Sequence changes in a nanobody against a DUF1257 protein

The target was the DUF1257 domain-containing protein from Microcystis aeruginosa: MQNKRGGGGHFSVLRTKITDPEILVKSLQDLGIIVKREANVRGSNGQRVRVDIVAVLEGDYDLGWIRNTDGSFDLIVDILGVAKKHSQTELINSINAKYAVNKTLKEIKERGLN

The starting binder was this nanobody, numbered sequentially rather than by an antibody scheme: QVQLVESGGGLVQAGASLRLSCAASGSISSSTIQLMGWYRQAPGKQRELVAAILSTDDSTNYADSVKGRFTISRDRAKNMVYLQMNSLKPEDTAVYYCNFIEFTTTKVIDSWGQGTQVTVSS

Predicted structure:
């Protein structure tokens, strides 16, 4: 729950299969996205949440990732804001796809060094 | 993937009410987060958000132009999403589309209906 004093929008927490923050950062950078670490994700009504990794986007909404106790990352996003900026669905899919490719390439390289 | 069918559109006079329905069918995971919504597109304009509802807590988002006049709701058991449109104005004339966004751990699945025409005469 991310409601602030005075009410308003809130962030949704979406579980992901992302486990490697360096691969996530590389993937965001490959897509031309500005990355901040240990920073606030912007949401509606000036709401902010501290997260481990921020994708800084144009406009009023960012994407954020925070590590769970099991080592996976949750995606932090003002999901009702996605309704207003529908292109974010394609962006989230592009980030997940780039991550999967980069993780596979790293695994192949590591096996090839054996 | 979800298939979506809208109904309830028509021609009405200004000040009237209409209720749009969206029937969702196909594979929907009970454990995923869904964002359901209504969008509209008037001739020569881009598709715009009208109203959205989040599956987890039924929180909503409305376009400023419809706030106080339109209400989004849903029936989870029947996989239905509704848009109650009151105090209709000519500027509400558009094709109305139902949208379903499903967030999985690996991808976002985005499904659209074919649309239903709403025409509001002065």
């Amino acid at each position: 729950m991310q409601n602030k004093r005075g009410g308003g929008g809130h962030f949704s927490v979406l579980r992901t299969k992302i486990t490697d923050p360096e691969i996530l950062v590389k993937s965001l950078q490959d897509l031309g996205i500005i990355v901040k670490r240990e920073a606030n994700v912007r949401g509606s009504n000036g709401q902010r949440v501290r997260v481990d990794i921020v994708a800084v986007l144009e406009g009023d909404y960012d994407l954020g990732w925070i590590r769970n106790t099991d080592g996976s990352f949750d995606l932090i996003v003002d999901i009702l804001g996605v309704a207003k900026k529908h292109s974010q669905t394609e962006l989230i899919n592009s980030i997940n796809a780039k991550y999967a490719v980069n993780k596979t390439l790293k695994e192949i390289k590591e096996r090839g060094l054996n | 993937q979800v298939q979506l069918v809208e109904s309830g559109g028509g021609l009405v006079q200004a000040g009237a009410s209409l209720r749009l329905s969206c029937a969702a069918s196909g594979s929907i995971s009970s454990s995923t987060i869904q964002l359901m919504g209504w969008y509209r597109q008037a001739p020569g304009k881009q598709r715009e958000l009208v109203a959205a509802i989040l599956s987890t807590d039924d929180s909503t988002n409305y376009a400023d132009s419809v706030k106080g006049r339109f209400t989004i709701s849903r029936d989870r058991a029947k996989n239905m999403v509704y848009l109650q449109m009151n105090s209709l104005k000519p500027e509400d004339t558009a094709v109305y589309y139902c949208n379903f966004i499903e967030f999985t751990t690996t991808k976002v699945i985005d499904s659209w209906g074919q649309g239903t025409q709403v025409t509001v005469s002065s």

All structures and effects on binding described here were computed, and none has been checked by experiment.

The first mutant was I101A/F103T, in the binder's CDR3 loop. I101 had rested against target H86 and T89, and F103 against target L14 and I79. Predicted affinity decreased sharply, and no reliable bound arrangement emerged. Shrinking both hydrophobic side chains probably removed too much buried surface, although their effects could not be separated.

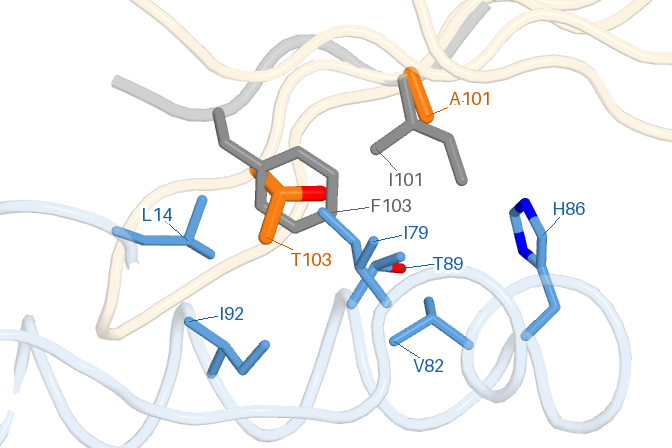
F103T and I101A are laid onto the parent's pose, with old side chains in gray, new ones in orange and target L14, I79, H86 and T89 among the residues in blue. These views use one predicted model apiece and draw its polar contacts as dashes; the description keeps to bonds found in a majority of the models.

In S59H/T105W, the original S59 had only grazed target H10 and L80, while T105 had lain along target R15, T16 and K17, its backbone hydrogen-bonded to that of K17. The modelled interaction got weaker. H59 gained a hydrogen bond to target H10, but W105 lost the T16 contact and the backbone pairing, suggesting that tryptophan was too bulky to lie close there.

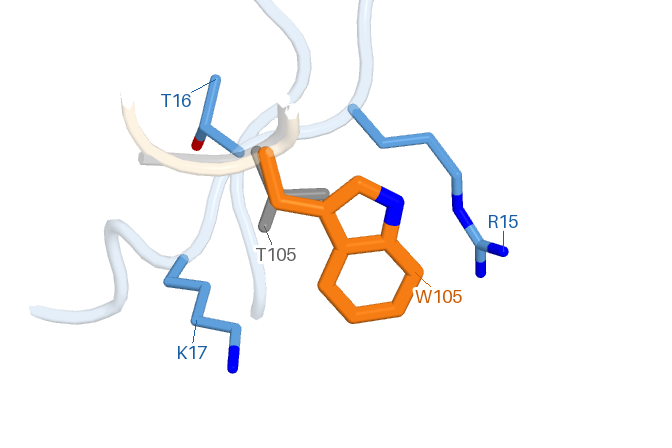
T105W is shown beside target R15, T16 and K17.

Next came I33L/D57K/V108P/D110T. I33 had touched target L14, D57 had brushed target H10, and D110 had hydrogen-bonded to target H86. V108 had sat on target T89, I92 and N93, bonding to N93 through its backbone. Predicted affinity fell steeply, and the binder could not be placed with confidence. Proline, which lacks a backbone NH, was a plausible but unisolated cause.

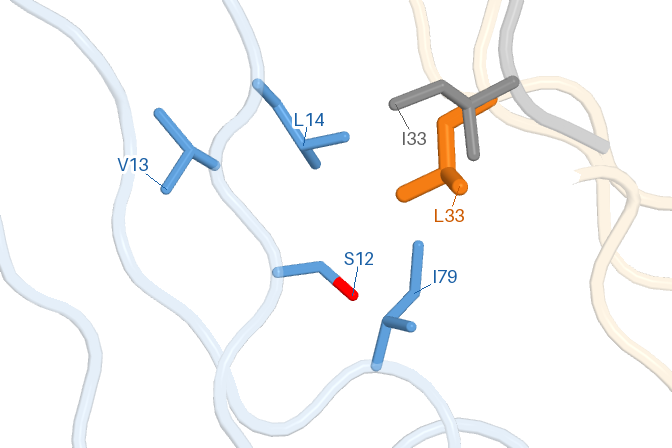
I33L is laid onto the parent's pose near target S12, V13, L14 and I79.

N99H/T104E/T105S/D110Y replaced N99 and D110, both hydrogen-bonded to target H86, along with T104, which skimmed target R15, and T105, which paired with target K17. The modelled interaction became much weaker, leaving no dependable structure. Larger rings at 99 and 110 may have crowded the target histidine.

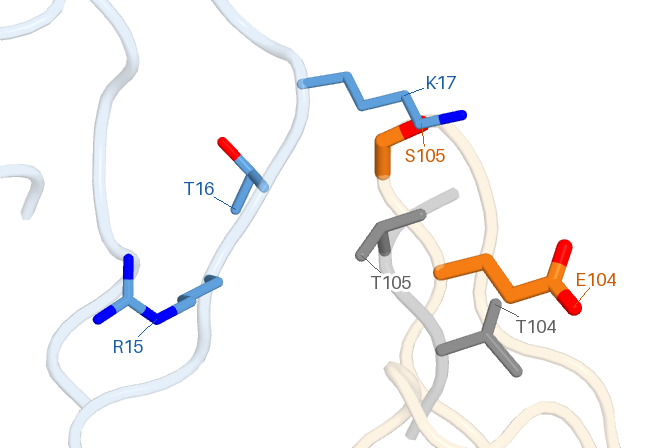
T105S and T104E appear with target R15, T16 and K17.

I33V/T105E changed the residue touching target L14 and the one lying along target R15, T16 and K17. Predicted affinity increased, and this became the parent sequence. V33 still touched target L14, while E105 kept the backbone pairing and added salt bridges to target R15 and K17. Elsewhere, binder Y39 and D110 gained hydrogen bonds to target H86 and T89, respectively, and binder N61 lost its bond to target L80. Matching an acid to this basic stretch was the likeliest benefit, though neither change was tested alone.

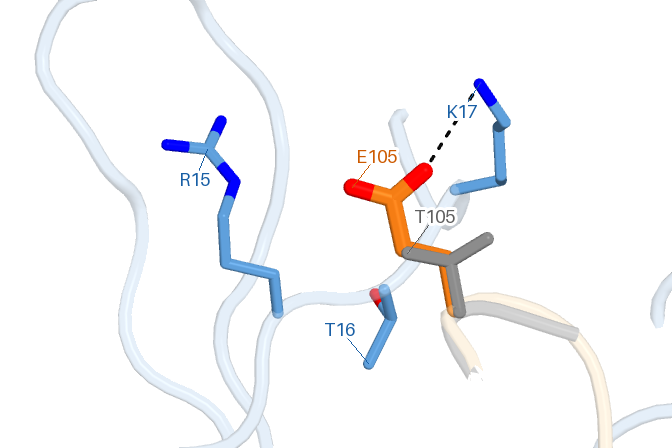
T105E is drawn against target R15, T16 and K17.

In S31N/T32N/L54V/K107G, neither S31 nor T32 had made steady contact, L54 had leaned on target I79, and K107 had scarcely reached target N93 and N96. The modelled interaction got stronger, and all four changes entered the parent sequence. V54 touched target L80 as well as I79, and binder L49 picked up contact with target K84, though binder Y39 and T106 each gave up a hydrogen bond. The compact valine may have fitted the hydrophobic helix surface better, but the other changes could also have contributed.

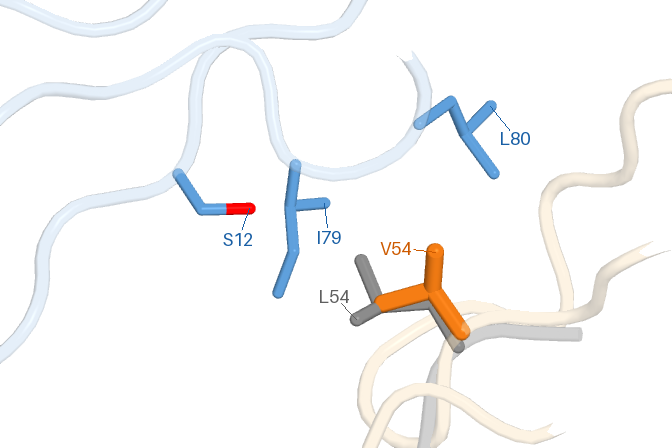
L54V is shown with target S12, I79 and L80.

L35Y/F103I/V108L altered three hydrophobic residues: L35 on target I79, V82 and A83, F103 on target L14 and I79, and V108 on target T89 and I92. A large decrease in predicted affinity followed, with no trustworthy placement of the binder. Side-chain shape apparently mattered as well as hydrophobicity.

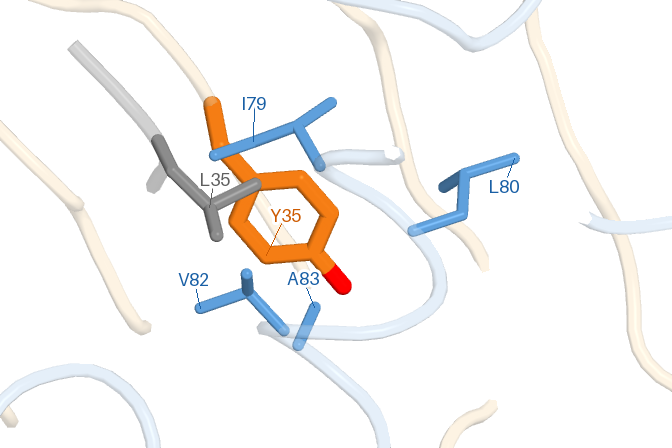
L35Y appears beside target I79, L80, V82 and A83.

Before T60L/F103V/T104D/T106F, T60 and T104 had lightly touched target L80 and R15, respectively, F103 had spanned target L14 and I79, and T106 had rested on target K17. The modelled interaction weakened greatly. V103 no longer reached target I79, and the binder shifted, bringing its Q34 onto target L14 and I79. F106 gained a backbone hydrogen bond to target N96, but losing the ring at 103 probably outweighed it.

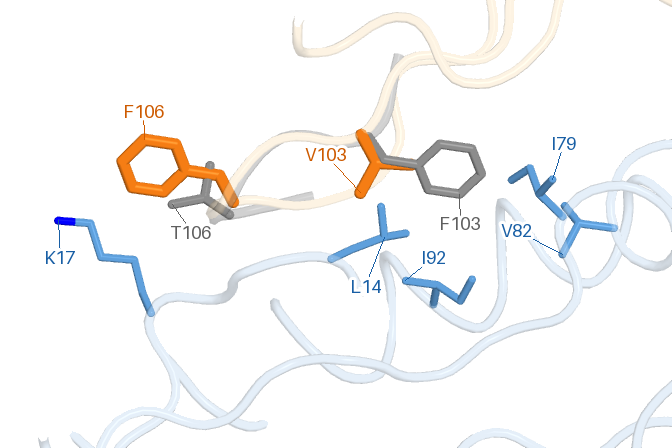
F103V and T106F are shown with target L14, K17, I79, V82 and I92.

S59T/I101Y/F103I changed a residue at the edge of target L80, one against target H86 and T89, and one across target L14 and I79. Predicted affinity dropped far below that of the parent sequence. No reliable structure showed why, though isoleucine may have filled the phenylalanine's space poorly.

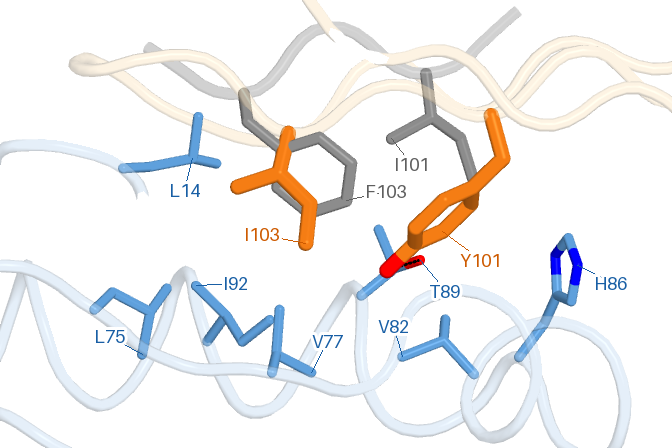
F103I and I101Y are drawn near target L14, V82, H86 and T89.

A52I/F103Y enlarged A52, which had just reached target L80 and A83, and added a hydroxyl to the ring on target L14 and I79. The modelled interaction was much weaker. I52 settled against target A83, but Y103 lost target I79, and binder N99 lost its hydrogen bond to target H86. Either a polar group in a hydrophobic site or extra bulk at 52 could have disturbed the fit.

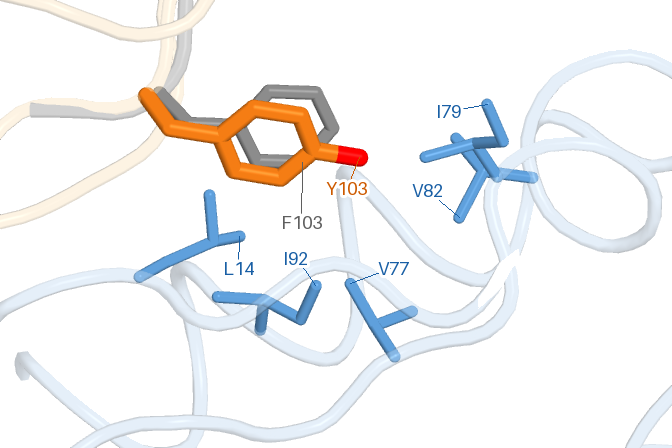
F103Y appears among target L14, V77, I79, V82 and I92.

With L35I/N99H, the residues replaced were the leucine on target I79, V82 and A83 and the asparagine bonded to target H86. Predicted affinity decreased greatly. I35 lost target V82, H99 hardly met target H86, and binder I101 also came away from that histidine. Both changes seemed to loosen the fit against the target's helical surface.

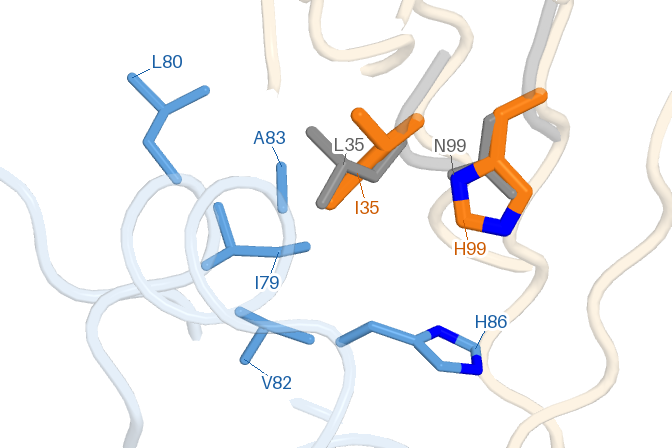
L35I and N99H are shown with target I79, V82, A83 and H86.

I101T/E105D changed I101, on target H86 and T89, and E105, which in this parent sequence formed a salt bridge to target R15. The result was a weaker modelled interaction. T101 traded its packing for a hydrogen bond to target H86, while D105 kept the backbone pairing but lost the salt bridge. Aspartate was probably too short, and the lost packing may have added to the cost.

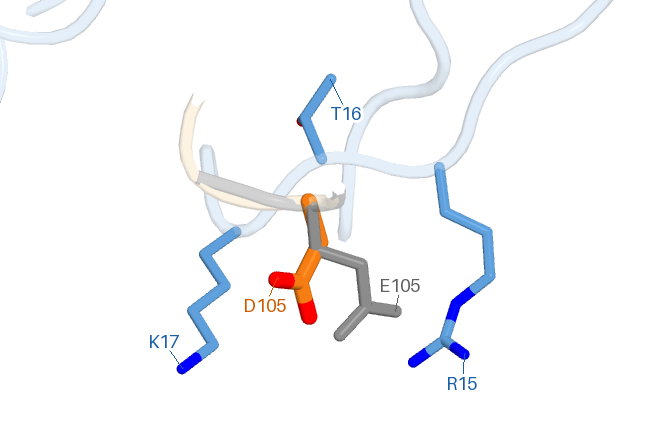
E105D is drawn beside target R15, T16 and K17.

In F103W/E105D/D110E, F103 had covered target L14 and I79, E105 had bridged to target R15, and D110 had hydrogen-bonded to target H86 and T89. Predicted affinity fell sharply. W103 additionally reached target V82, but the salt bridge disappeared and E110 bonded only to target H86. Binder L35, V54 and N99 also lost contacts, perhaps because the larger ring displaced the surrounding interface.

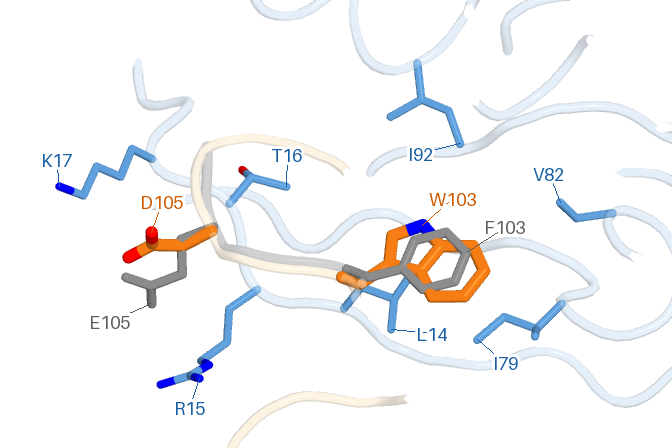
F103W and E105D appear with target L14, R15, K17, I79 and V82.

V33I/I101V/G107Q/V108I involved V33 on target L14 and I79, I101 on target H86 and T89, G107 near target N93 and N96, and V108 on target T89 and I92. The modelled interaction got far weaker. I108 added packing against target N93, but I33 lost target I79 and V101 barely reached its former partners. Shortening the side chain at 101 plausibly accounted for part of the loss.

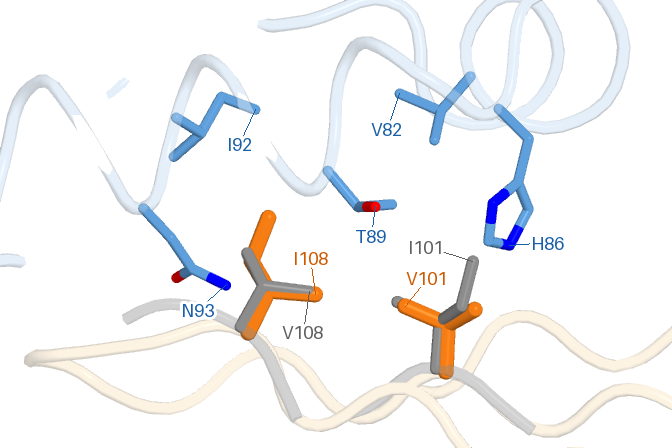
V108I and I101V are shown near target H86, T89, I92 and N93.

L35Y/I101Y/F103V/G107H replaced L35 and F103, both beside target I79, together with I101 on target H86 and T89 and G107 at the fringe of target N93 and N96. Predicted affinity decreased steeply, and no convincing complex formed. Crowding by the tyrosines and a gap at 103 were possible causes.

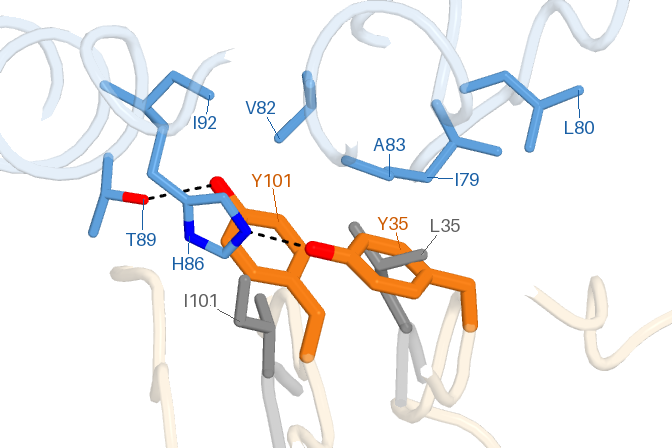
L35Y and I101Y are drawn with target I79, V82, A83, H86 and T89.

For S59Y/I101Y/E105L, the earlier contacts were a light touch on target L80, packing against target H86 and T89, and the salt bridge to target R15, respectively. The modelled interaction weakened. Y59 hydrogen-bonded to the backbone of target G8 and Y101 to target H86, but L105 could form no salt bridge, and binder N99 lost its bond to target H86. Those losses may have outweighed the new contacts.

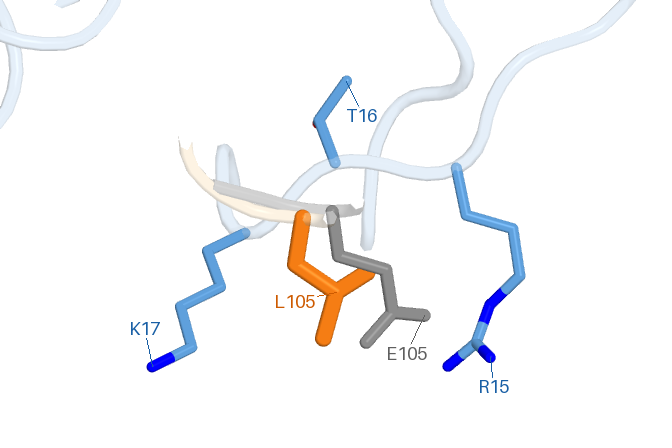
E105L appears alongside target R15, T16 and K17.

N99Y/D110Y replaced two residues that had hydrogen-bonded to target H86, with D110 also bonding to target T89. Predicted affinity showed a large decrease, and the binder's position became uncertain. There was probably too little room for two aromatic rings around the histidine.

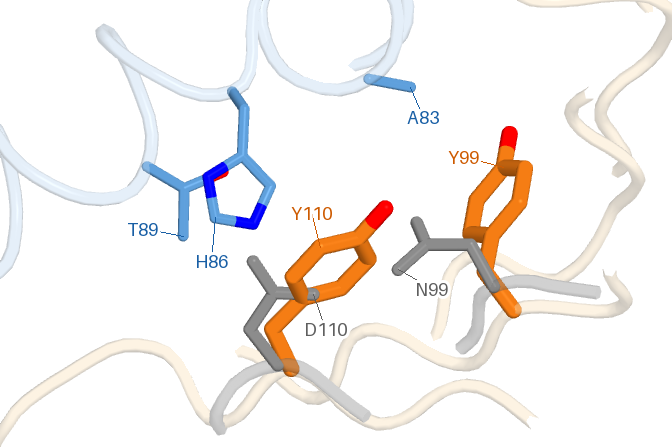
D110Y and N99Y are shown with target A83, H86 and T89.

In V33L/L35K/N61Y, V33 had touched target L14 and I79, L35 target I79, V82 and A83, and N61 target L80 and K84. The modelled interaction became weaker. L33 and Y61 kept the same partners, but K35 lost target V82 and binder V54 lost target L80. A charged lysine probably suited this hydrophobic patch less well than leucine.

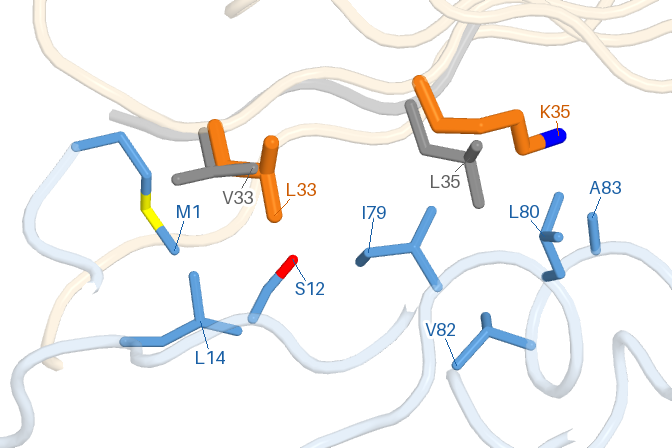
L35K and V33L are drawn near target L14, I79, V82 and A83.

D57N/I101L/D110N changed D57, which had no steady contact, I101, on target H86 and T89, and D110, hydrogen-bonded to those same residues. Predicted affinity increased, and the changes were kept. L101 preserved the packing, N57 stayed clear of the target, and N110 only grazed target H86. Binder Y39 regained its hydrogen bond to target H86, as did the backbone of binder T106 to target N96. A better leucine fit or the removal of negative charge may have helped, but the contacts did not settle which.

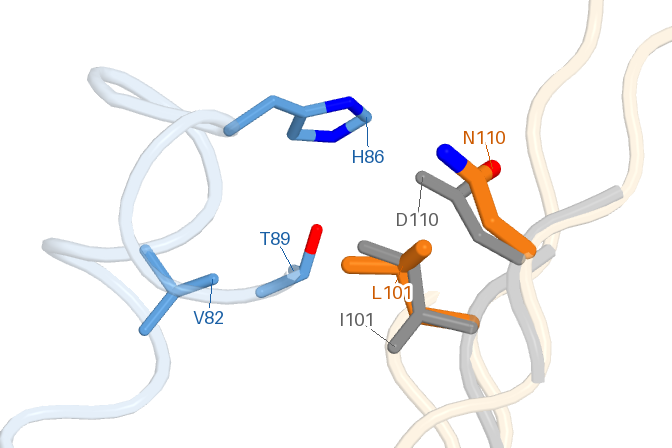
I101L and D110N appear beside target V82, H86 and T89.

That mutant was the best design overall, with a confidently modelled interface and a far higher predicted affinity than the starting binder. It carried S31N/T32N/I33V/L54V/D57N/I101L/T105E/K107G/D110N: QVQLVESGGGLVQAGASLRLSCAASGSISSNNVQLMGWYRQAPGKQRELVAAIVSTNDSTNYADSVKGRFTISRDRAKNMVYLQMNSLKPEDTAVYYCNFLEFTETGVINSWGQGTQVTVSS

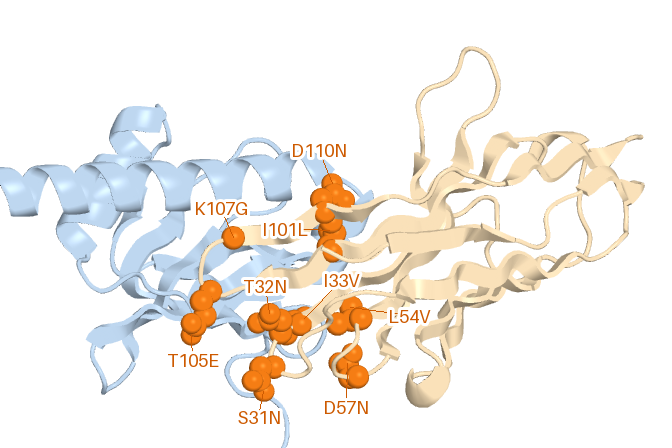
The whole final complex is shown with the target in pale blue, the binder in pale orange and the changed side chains as orange spheres.

Taken together, the predictions favored closely fitted hydrophobic side chains over target L14 and the helix residues I79, L80, V82 and A83, supplied by binder V33, L35, L49, V54 and F103. Every mutant that replaced L35 or F103 fared worse, though always alongside other changes. Around target H86, they favored the small hydrogen-bonding N99 and a leucine or isoleucine at 101, supported by the binder's framework residues Y39 and W112. An acid at 110 was dispensable.

Along target R15 to K17, the predictions favored glutamate at binder position 105 with its backbone paired to target K17. Its salt bridges were absent from the final model, so they were a less consistent feature than that pairing. Binder T106 and V108 completed the site with backbone hydrogen bonds to target N96 and N93, and V108 also covered target T89 and I92. The choices to avoid, as far as combined changes could show, were rings at 99, smaller residues or tyrosine at 101, a resized or more polar side chain at 103, charge or bulk at 35, tryptophan or the shorter aspartate at 105, and proline at 108.